Client: The target is the DUF7668 domain-containing protein from Hymenobacter: MAAGLFLGYLAIMNQHLSALMTQVVIDLVNGNYQKLVDESQEERQKPEWLEEAVRQYPGKLTQPPAEAFDGMDVYEIDGTHQVLAEFDLWVNNEPSDLTVKVLVYQPYENMRYTVWDLLVM

The starting minibinder is: QEKVWLRAEPDAETGLYTVYAYPIDDDNGRGEPLFSFIATAEEHRVLREIFKERRPEWYGLRRISN

Predicted starting complex, target first:
Amino acid sequence: MAAGLFLGYLAIMNQHLSALMTQVVIDLVNGNYQKLVDESQEERQKPEWLEEAVRQYPGKLTQPPAEAFDGMDVYEIDGTHQVLAEFDLWVNNEPSDLTVKVLVYQPYENMRYTVWDLLVM
Amino acid sequence: QEKVWLRAEPDAETGLYTVYAYPIDDDNGRGEPLFSFIATAEEHRVLREIFKERRPEWYGLRRISN
Repeated sequence: MAAGLFLGYLAIMNQHLSALMTQVVIDLVNGNYQKLVDESQEERQKPEWLEEAVRQYPGKLTQPPAEAFDGMDVYEIDGTHQVLAEFDLWVNNEPSDLTVKVLVYQPYENMRYTVWDLLVM
Repeated sequence: QEKVWLRAEPDAETGLYTVYAYPIDDDNGRGEPLFSFIATAEEHRVLREIFKERRPEWYGLRRISN
């Protein structure tokens, strides 16, 4: 019983996180940088910084297949009720080393987030 | 003992990366780096893998698994 409830919770959490990252990536692909900054809960990024990070990367940012989001990295941050989700963006229809990092706040169904970083590590 | 984080910039003309190292407590990377160096794409890929393995320990991150 407890293990089944825990697995159900993780599956629902992962569905919310994947949906959130999918939307962030759609907005990056479409150049909606002001929207991403406006929706961010903390002052971390500016629209011009996101635009510059995308523009400076060689190639064209493209929409990943839905399956790509199953492989994103998700971390709990010790001492907080937040998770860090990291996704390698796709450029010219291939995975790249340009990574968006999104900080996500509980409760996850409220889709509260901050675009934290957009960079090559 | 030095803990740094890395930020890289690819050069479209050469395919090389300029890699910048910042102190771990400077998390935005907009100031002066501690040092920088040039890496090939393969060297950068290897560095990226190494730092992804060590980063959770350094930042208090715990991978969530399905």

Consultant: Every structure here is modelled, and every effect on binding comes from a computed score rather than a measurement.

Client: The first mutant changes the binder's E to I at position 9, N to Q at 28 and E to A at 49. What happens?

Consultant: E9 and E49 have no stable partner, and N28 only grazes the target's R44. Predicted affinity rises, making this the best design so far. Q28 lies against R44 and hydrogen-bonds to its backbone, I9 brushes target Q56, and A49 makes no lasting contact. Binder D27 loses its backbone hydrogen bond to R44. No single mutation can take the credit.

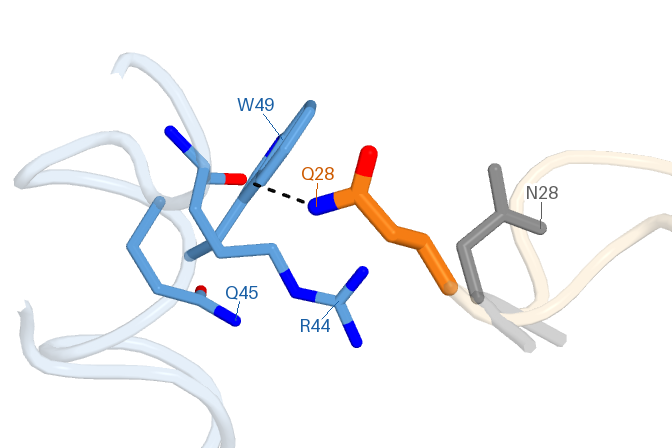
N to Q at position 28 near target R44, Q45 and W49, with the old side chain gray, the new one orange and target residues blue. In every panel, a dashed line is a polar contact in that particular model; the description keeps to bonds found in a majority of the models.

Client: On that design, what about L to I at position 6, R to Q at 7 and I to V at 64?

Consultant: L6 skims target V120 and M121, and R7 rests on target L119. I64 contacts the target's M13, V74 and E76, pairing backbones with V74. The set is predicted to be neutral and is not kept. I6 meets M121, Q7 still meets L119, and V64 retains its partners and adds target Y75. Binder F51 and S65 lose contacts, perhaps offsetting any gain.

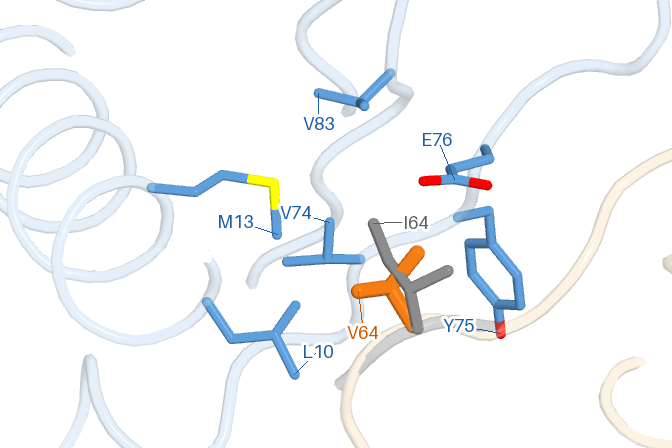
I to V at position 64, near target M13, V74, Y75 and E76.

Client: And K to E at position 52?

Consultant: K52 leans on target M121. Predicted binding is essentially unchanged, so lysine stays. Glutamate keeps that contact but sits near the target's negative E86. The contacts do not explain why this repulsion is tolerated.

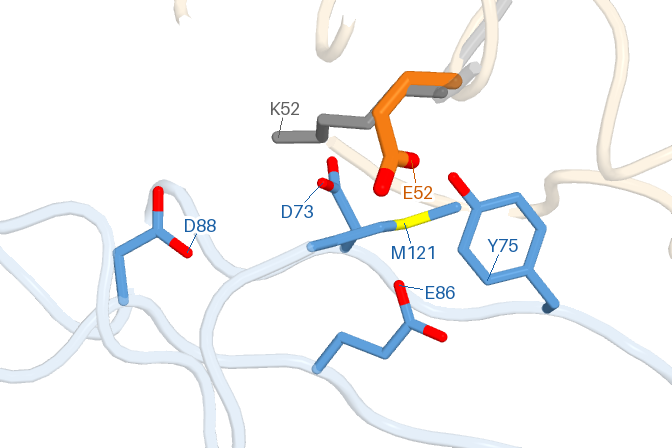
K to E at position 52, near target D73, E86, D88 and M121.

Client: What does R to H at position 48 do?

Consultant: R48 forms a salt bridge with target D88, hydrogen-bonds to T99 and lies against D97 and M121. The mutant is predicted to bind far worse. Histidine keeps only M121, which binder F51 and K52 stop touching, although binder N66 gains a hydrogen bond to the backbone of target D70. Histidine is probably too short, and too seldom charged, to serve this acidic patch.

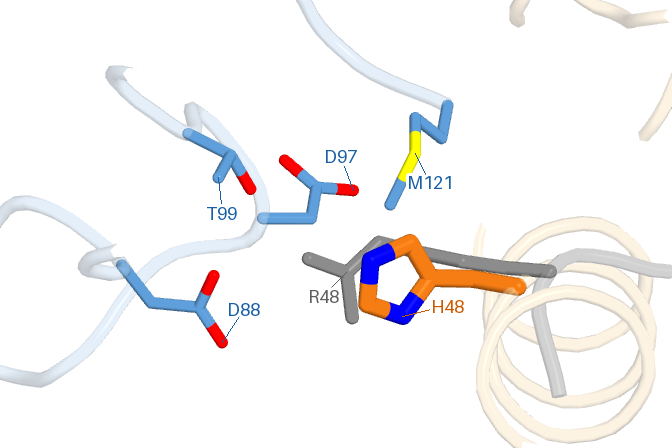
R to H at position 48, with target D88, D97, T99 and M121.

Client: How about Y to P at position 17 with L to F at 61?

Consultant: Y17 touches and hydrogen-bonds to target D97, while L61 sits against target Y75 and I77. Predicted affinity falls sharply, and no reliable complex emerges. Proline removes the hydroxyl and may disrupt its strand, and phenylalanine may crowd its neighbours, but the effects cannot be separated.

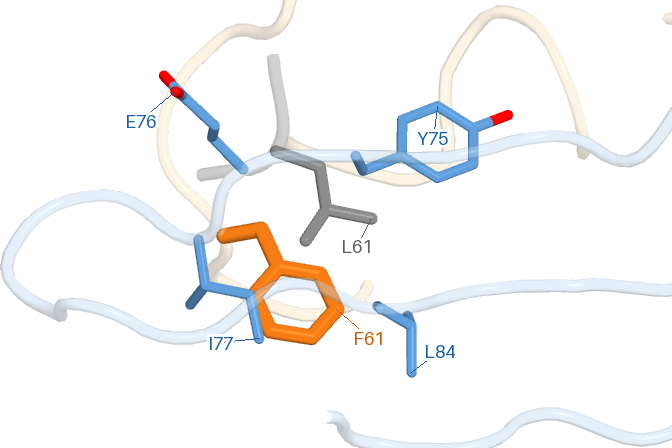
L to F at position 61, overlaid on the earlier pose near target Y75, I77 and L84.

Client: What if we change Q back to N at position 28?

Consultant: Q28 contacts target R44 and hydrogen-bonds to its backbone. The reversal is predicted to be neutral, and Q28 stays. The shorter asparagine hardly reaches R44, so that bond seems to add little. The earlier gain may owe more to I9, A49 or both.

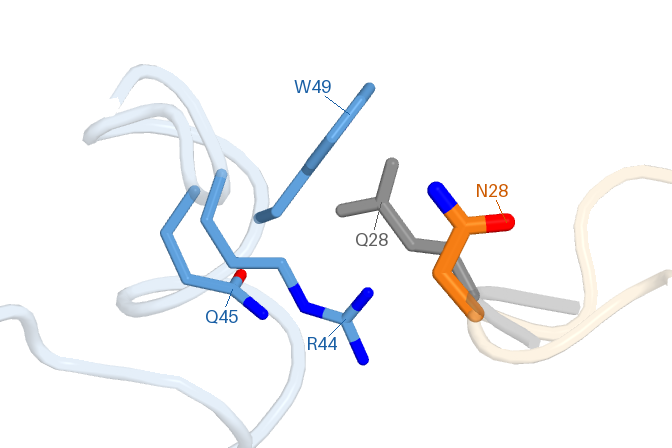
Q to N at position 28, beside target R44, Q45 and W49.

Client: And F to Y at position 35 with R to Y at 55?

Consultant: F35 has no stable target contact. R55 makes a salt bridge with target E86 but lies near the target's positive K101. The pair is predicted to be beneficial and becomes part of the best design so far. Y55 rests on E86 and hydrogen-bonds to it, binder K52 gains a salt bridge with target D88, and Y35 finds no partner. Tyrosine at 55 plausibly satisfies E86 without repelling K101, though its share is not isolated.

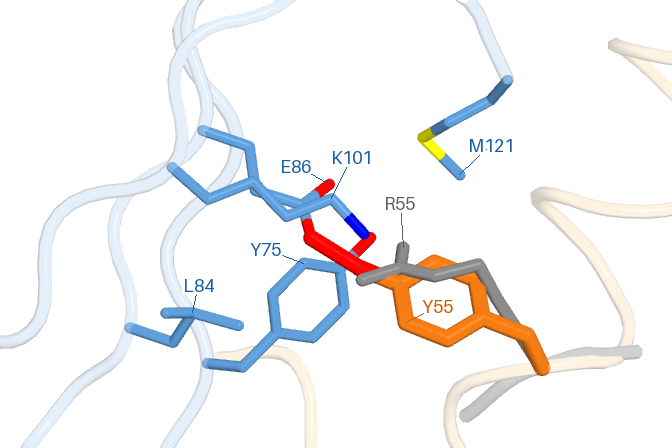
R to Y at position 55, near target Y75, E86, K101 and M121.

Client: What follows from A to L at position 12?

Consultant: A12 sits in a loop against target P58. The mutant is inferior by the score. Leucine touches the same proline and nothing new, so its bulk may be awkward here, though the contacts show no clear cause.

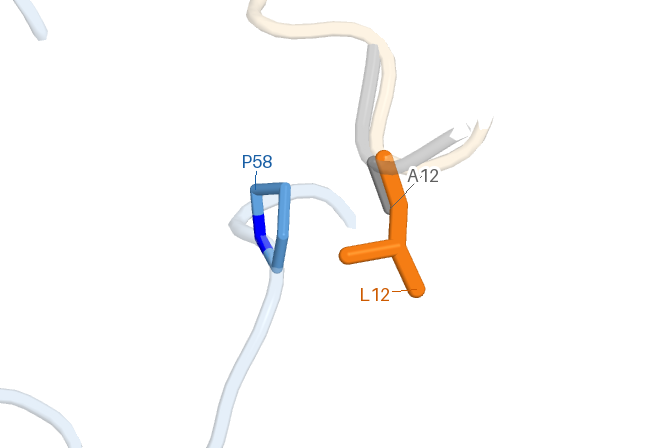
A to L at position 12, beside target P58.

Client: Take P to L at position 10, D to V at 11 and R to Y at 62.

Consultant: P10 nestles against target Y57 and P58, and D11 grazes P58. R62 holds target E76 through both a backbone hydrogen bond and a salt bridge. The combination is predicted to be strongly deleterious, with no dependable placement of the binder. Losing proline's rigid fit or arginine's charge could contribute.

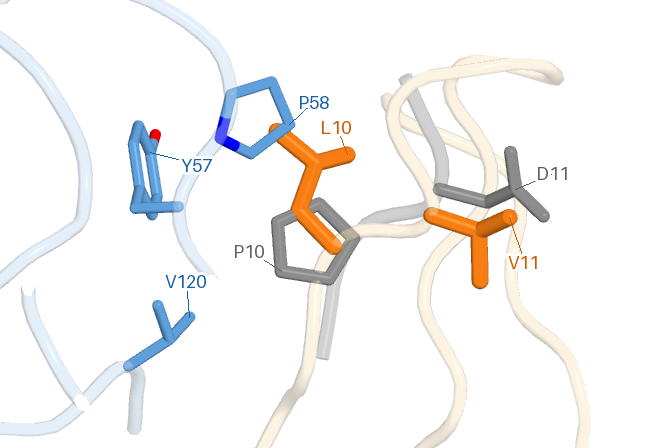
P to L at position 10 and D to V at 11, overlaid on the earlier pose near target Y57, P58 and V120.

Client: What about H to E at position 44 and S to V at 65?

Consultant: H44 touches target D97 and hydrogen-bonds to the backbone of target M121, while S65 touches target V74. Predicted binding is much worse, and the binder's position is uncertain. Glutamate beside D97 may be repelled, but valine could share the blame.

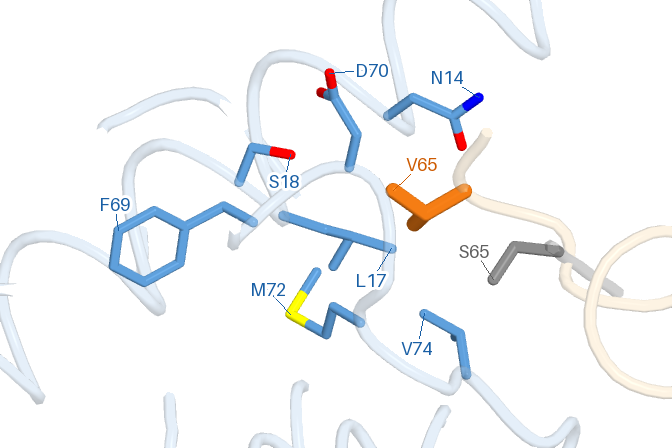
S to V at position 65, near target N14, D70, M72 and V74.

Client: And R to L at position 7, A to M at 12 and K to Y at 52?

Consultant: R7 meets target L119, and A12 meets target P58. K52 now bridges the target's D73 and D88 and touches M121. This mutant is far inferior by the score, with no trustworthy structure to inspect. It removes two positive charges facing a largely acidic surface and again enlarges position 12, and either might matter.

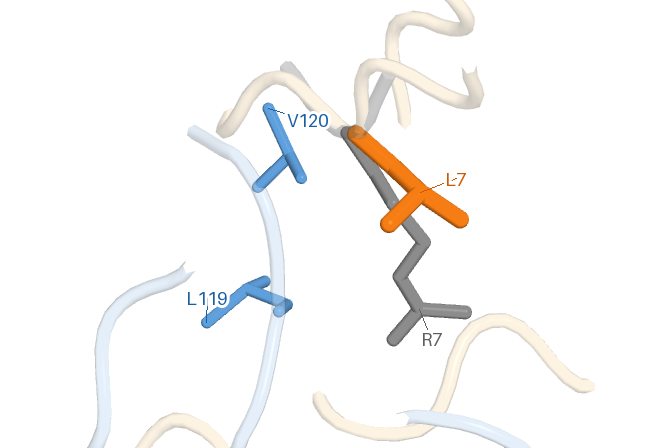
R to L at position 7, overlaid on the earlier pose beside target L119 and V120.

Client: How does R to V at position 30 fare with F to Y at 51 and I to T at 64?

Consultant: R30 lies on target W49, F51 on target M121, and I64 on target M13, V74 and E76. Predicted affinity falls. V30 loses W49, while Y51 keeps M121. T64 retains E76 and the backbone bond to V74 but no longer packs against M13 or V74. Reduced hydrophobic contact at 30 or 64 is a likely cause.

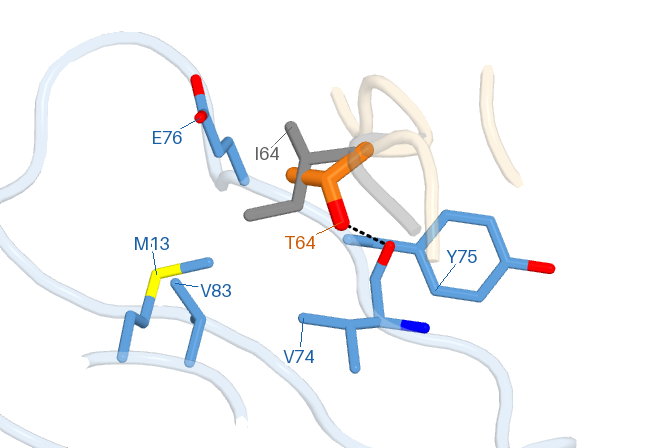
I to T at position 64, near target M13, V74 and E76.

Client: What does W to F at position 5 do?

Consultant: W5 only brushes target L119. The mutant is predicted to bind far better and becomes the best design so far. F5 settles against L119, binder R7 gains a salt bridge with target D117, and binder Y17 contacts target V120. The smaller ring probably lets this strand seat more closely, outweighing a new approach of binder D27 to the like-charged D117.

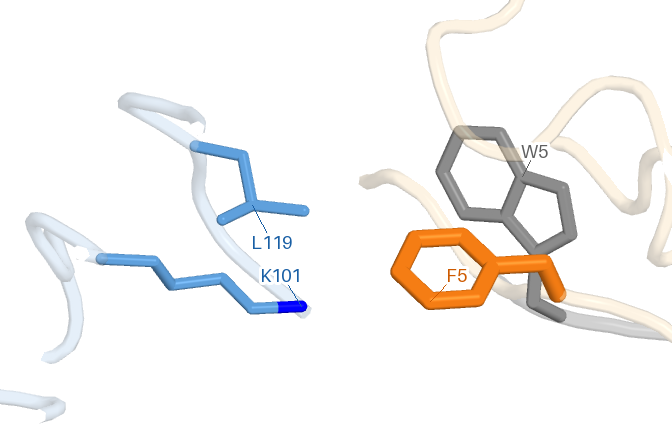
W to F at position 5, with target K101 and L119.

Client: From there, R to L at position 30?

Consultant: R30 rests on target W49. Predicted affinity holds about level, and arginine stays. Leucine also covers W49, though binder S65 loses target V74. This suggests that nonpolar contact with the ring matters more than charge.

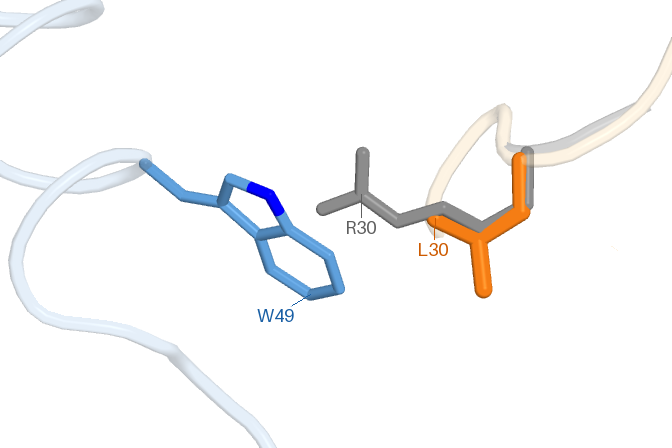
R to L at position 30, beside target W49.

Client: And F to V at position 5 with R to P at 48?

Consultant: F5 contacts target L119, and R48 engages target D88, D97, T99 and M121. Predicted affinity falls steeply, leaving no credible bound arrangement. Proline removes arginine's charge and probably distorts the helix, while valine may be too short to replace the ring.

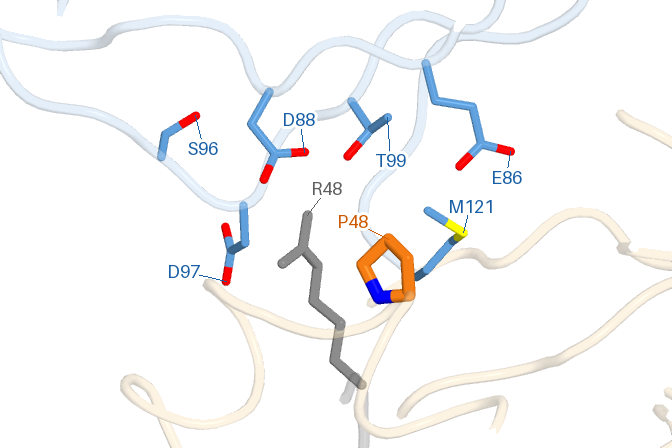
R to P at position 48, overlaid on the earlier pose near target D88, D97, T99 and M121.

Client: What about R to F at position 63?

Consultant: R63 forms a salt bridge with target D73 and lies on target Y75. The mutation is predicted to be neutral and is not adopted. Phenylalanine touches both, binder S65 gains a hydrogen bond to target N14, and binder N66 meets D73. These contacts may make up for the salt bridge.

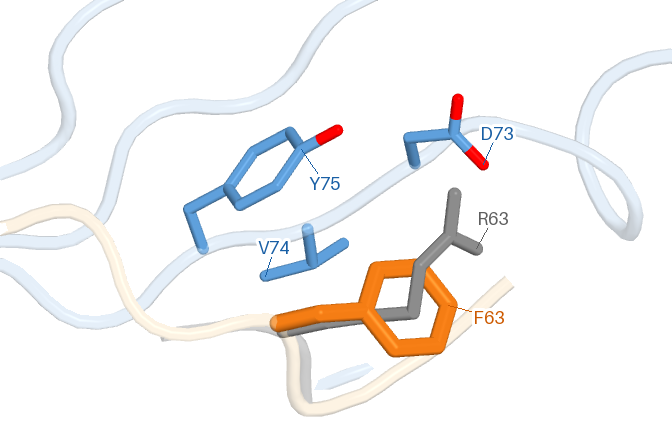
R to F at position 63, with target D73, V74 and Y75.

Client: And A to E at position 8?

Consultant: A8 sits against target V120, and their backbones hydrogen-bond. The mutation is predicted to be highly deleterious, and the complex cannot be modelled with confidence. A long, charged side chain probably fits poorly against this close hydrophobic partner.

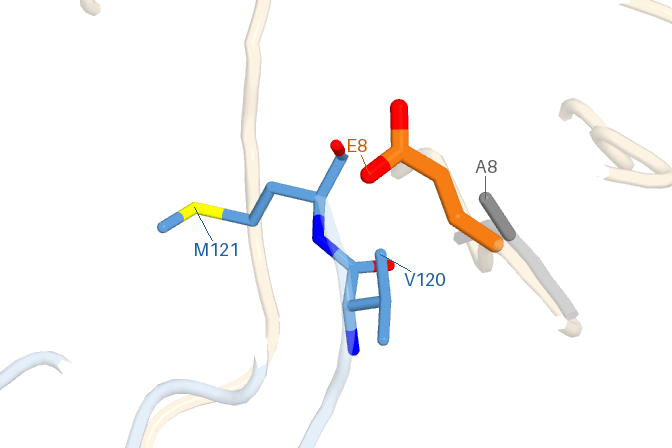
A to E at position 8, overlaid on the earlier pose beside target V120 and M121.

Client: How about N to Q at position 66?

Consultant: N66, at the binder's end, just skims target D70. The score is about the same, so asparagine stays. Glutamine has no lasting partner, suggesting that the original contact contributes little.

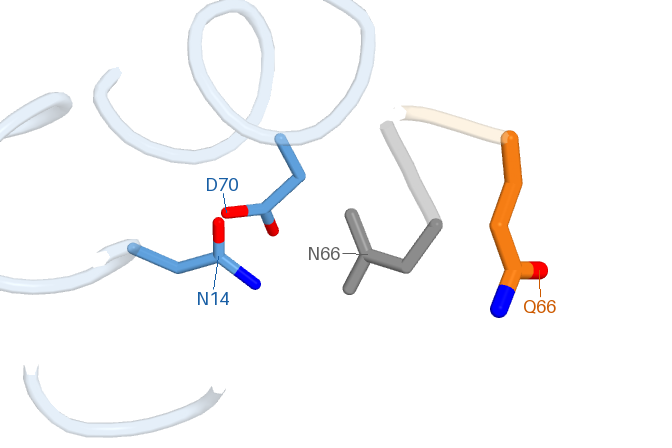
N to Q at position 66, near target N14 and D70.

Client: Which design comes out best overall?

Consultant: The one that adds W to F at position 5 to the retained I9, Q28, Y35, A49 and Y55. It is predicted to bind far better than the start, with a confidently modelled interface. Its sequence is: QEKVFLRAIPDAETGLYTVYAYPIDDDQGRGEPLYSFIATAEEHRVLRAIFKERYPEWYGLRRISN

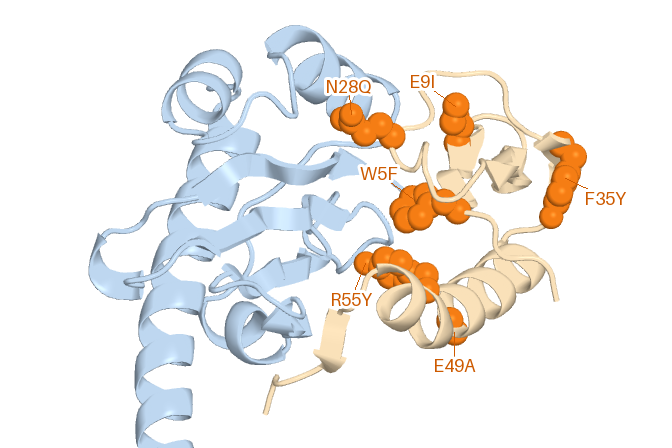
The final complex, with the target pale blue, the binder pale orange and side chains that differ from the start as orange spheres.

Client: So what does this target want from a binder?

Consultant: The predictions favor backbone pairing in two places: binder A8 with target V120, and binder G60, R62 and I64 with target D78, E76 and V74. Around these, they favor well-fitted nonpolar side chains: phenylalanine rather than tryptophan at 5, alanine at 8 and 12, and probably isoleucine or valine at 64.

On the binder's helix, they favor arginine at 48, facing target D88 and D97. Y55, which hydrogen-bonds to target E86 and K101 in the final model, has support only from a combined mutant, as do binder P10, Y17, H44, L61 and R62. Binder positions 28, 30, 63 and 66 each tolerate a lone substitution, as does 52 before its salt bridges to target D73 and D88 are both in place.

The predictions argue against glutamate at 8, extra bulk at 12 and loss of the arginine at 48. Less certainly, they disfavor proline at 17 or 48 and an acid at 44, beside the target's D97.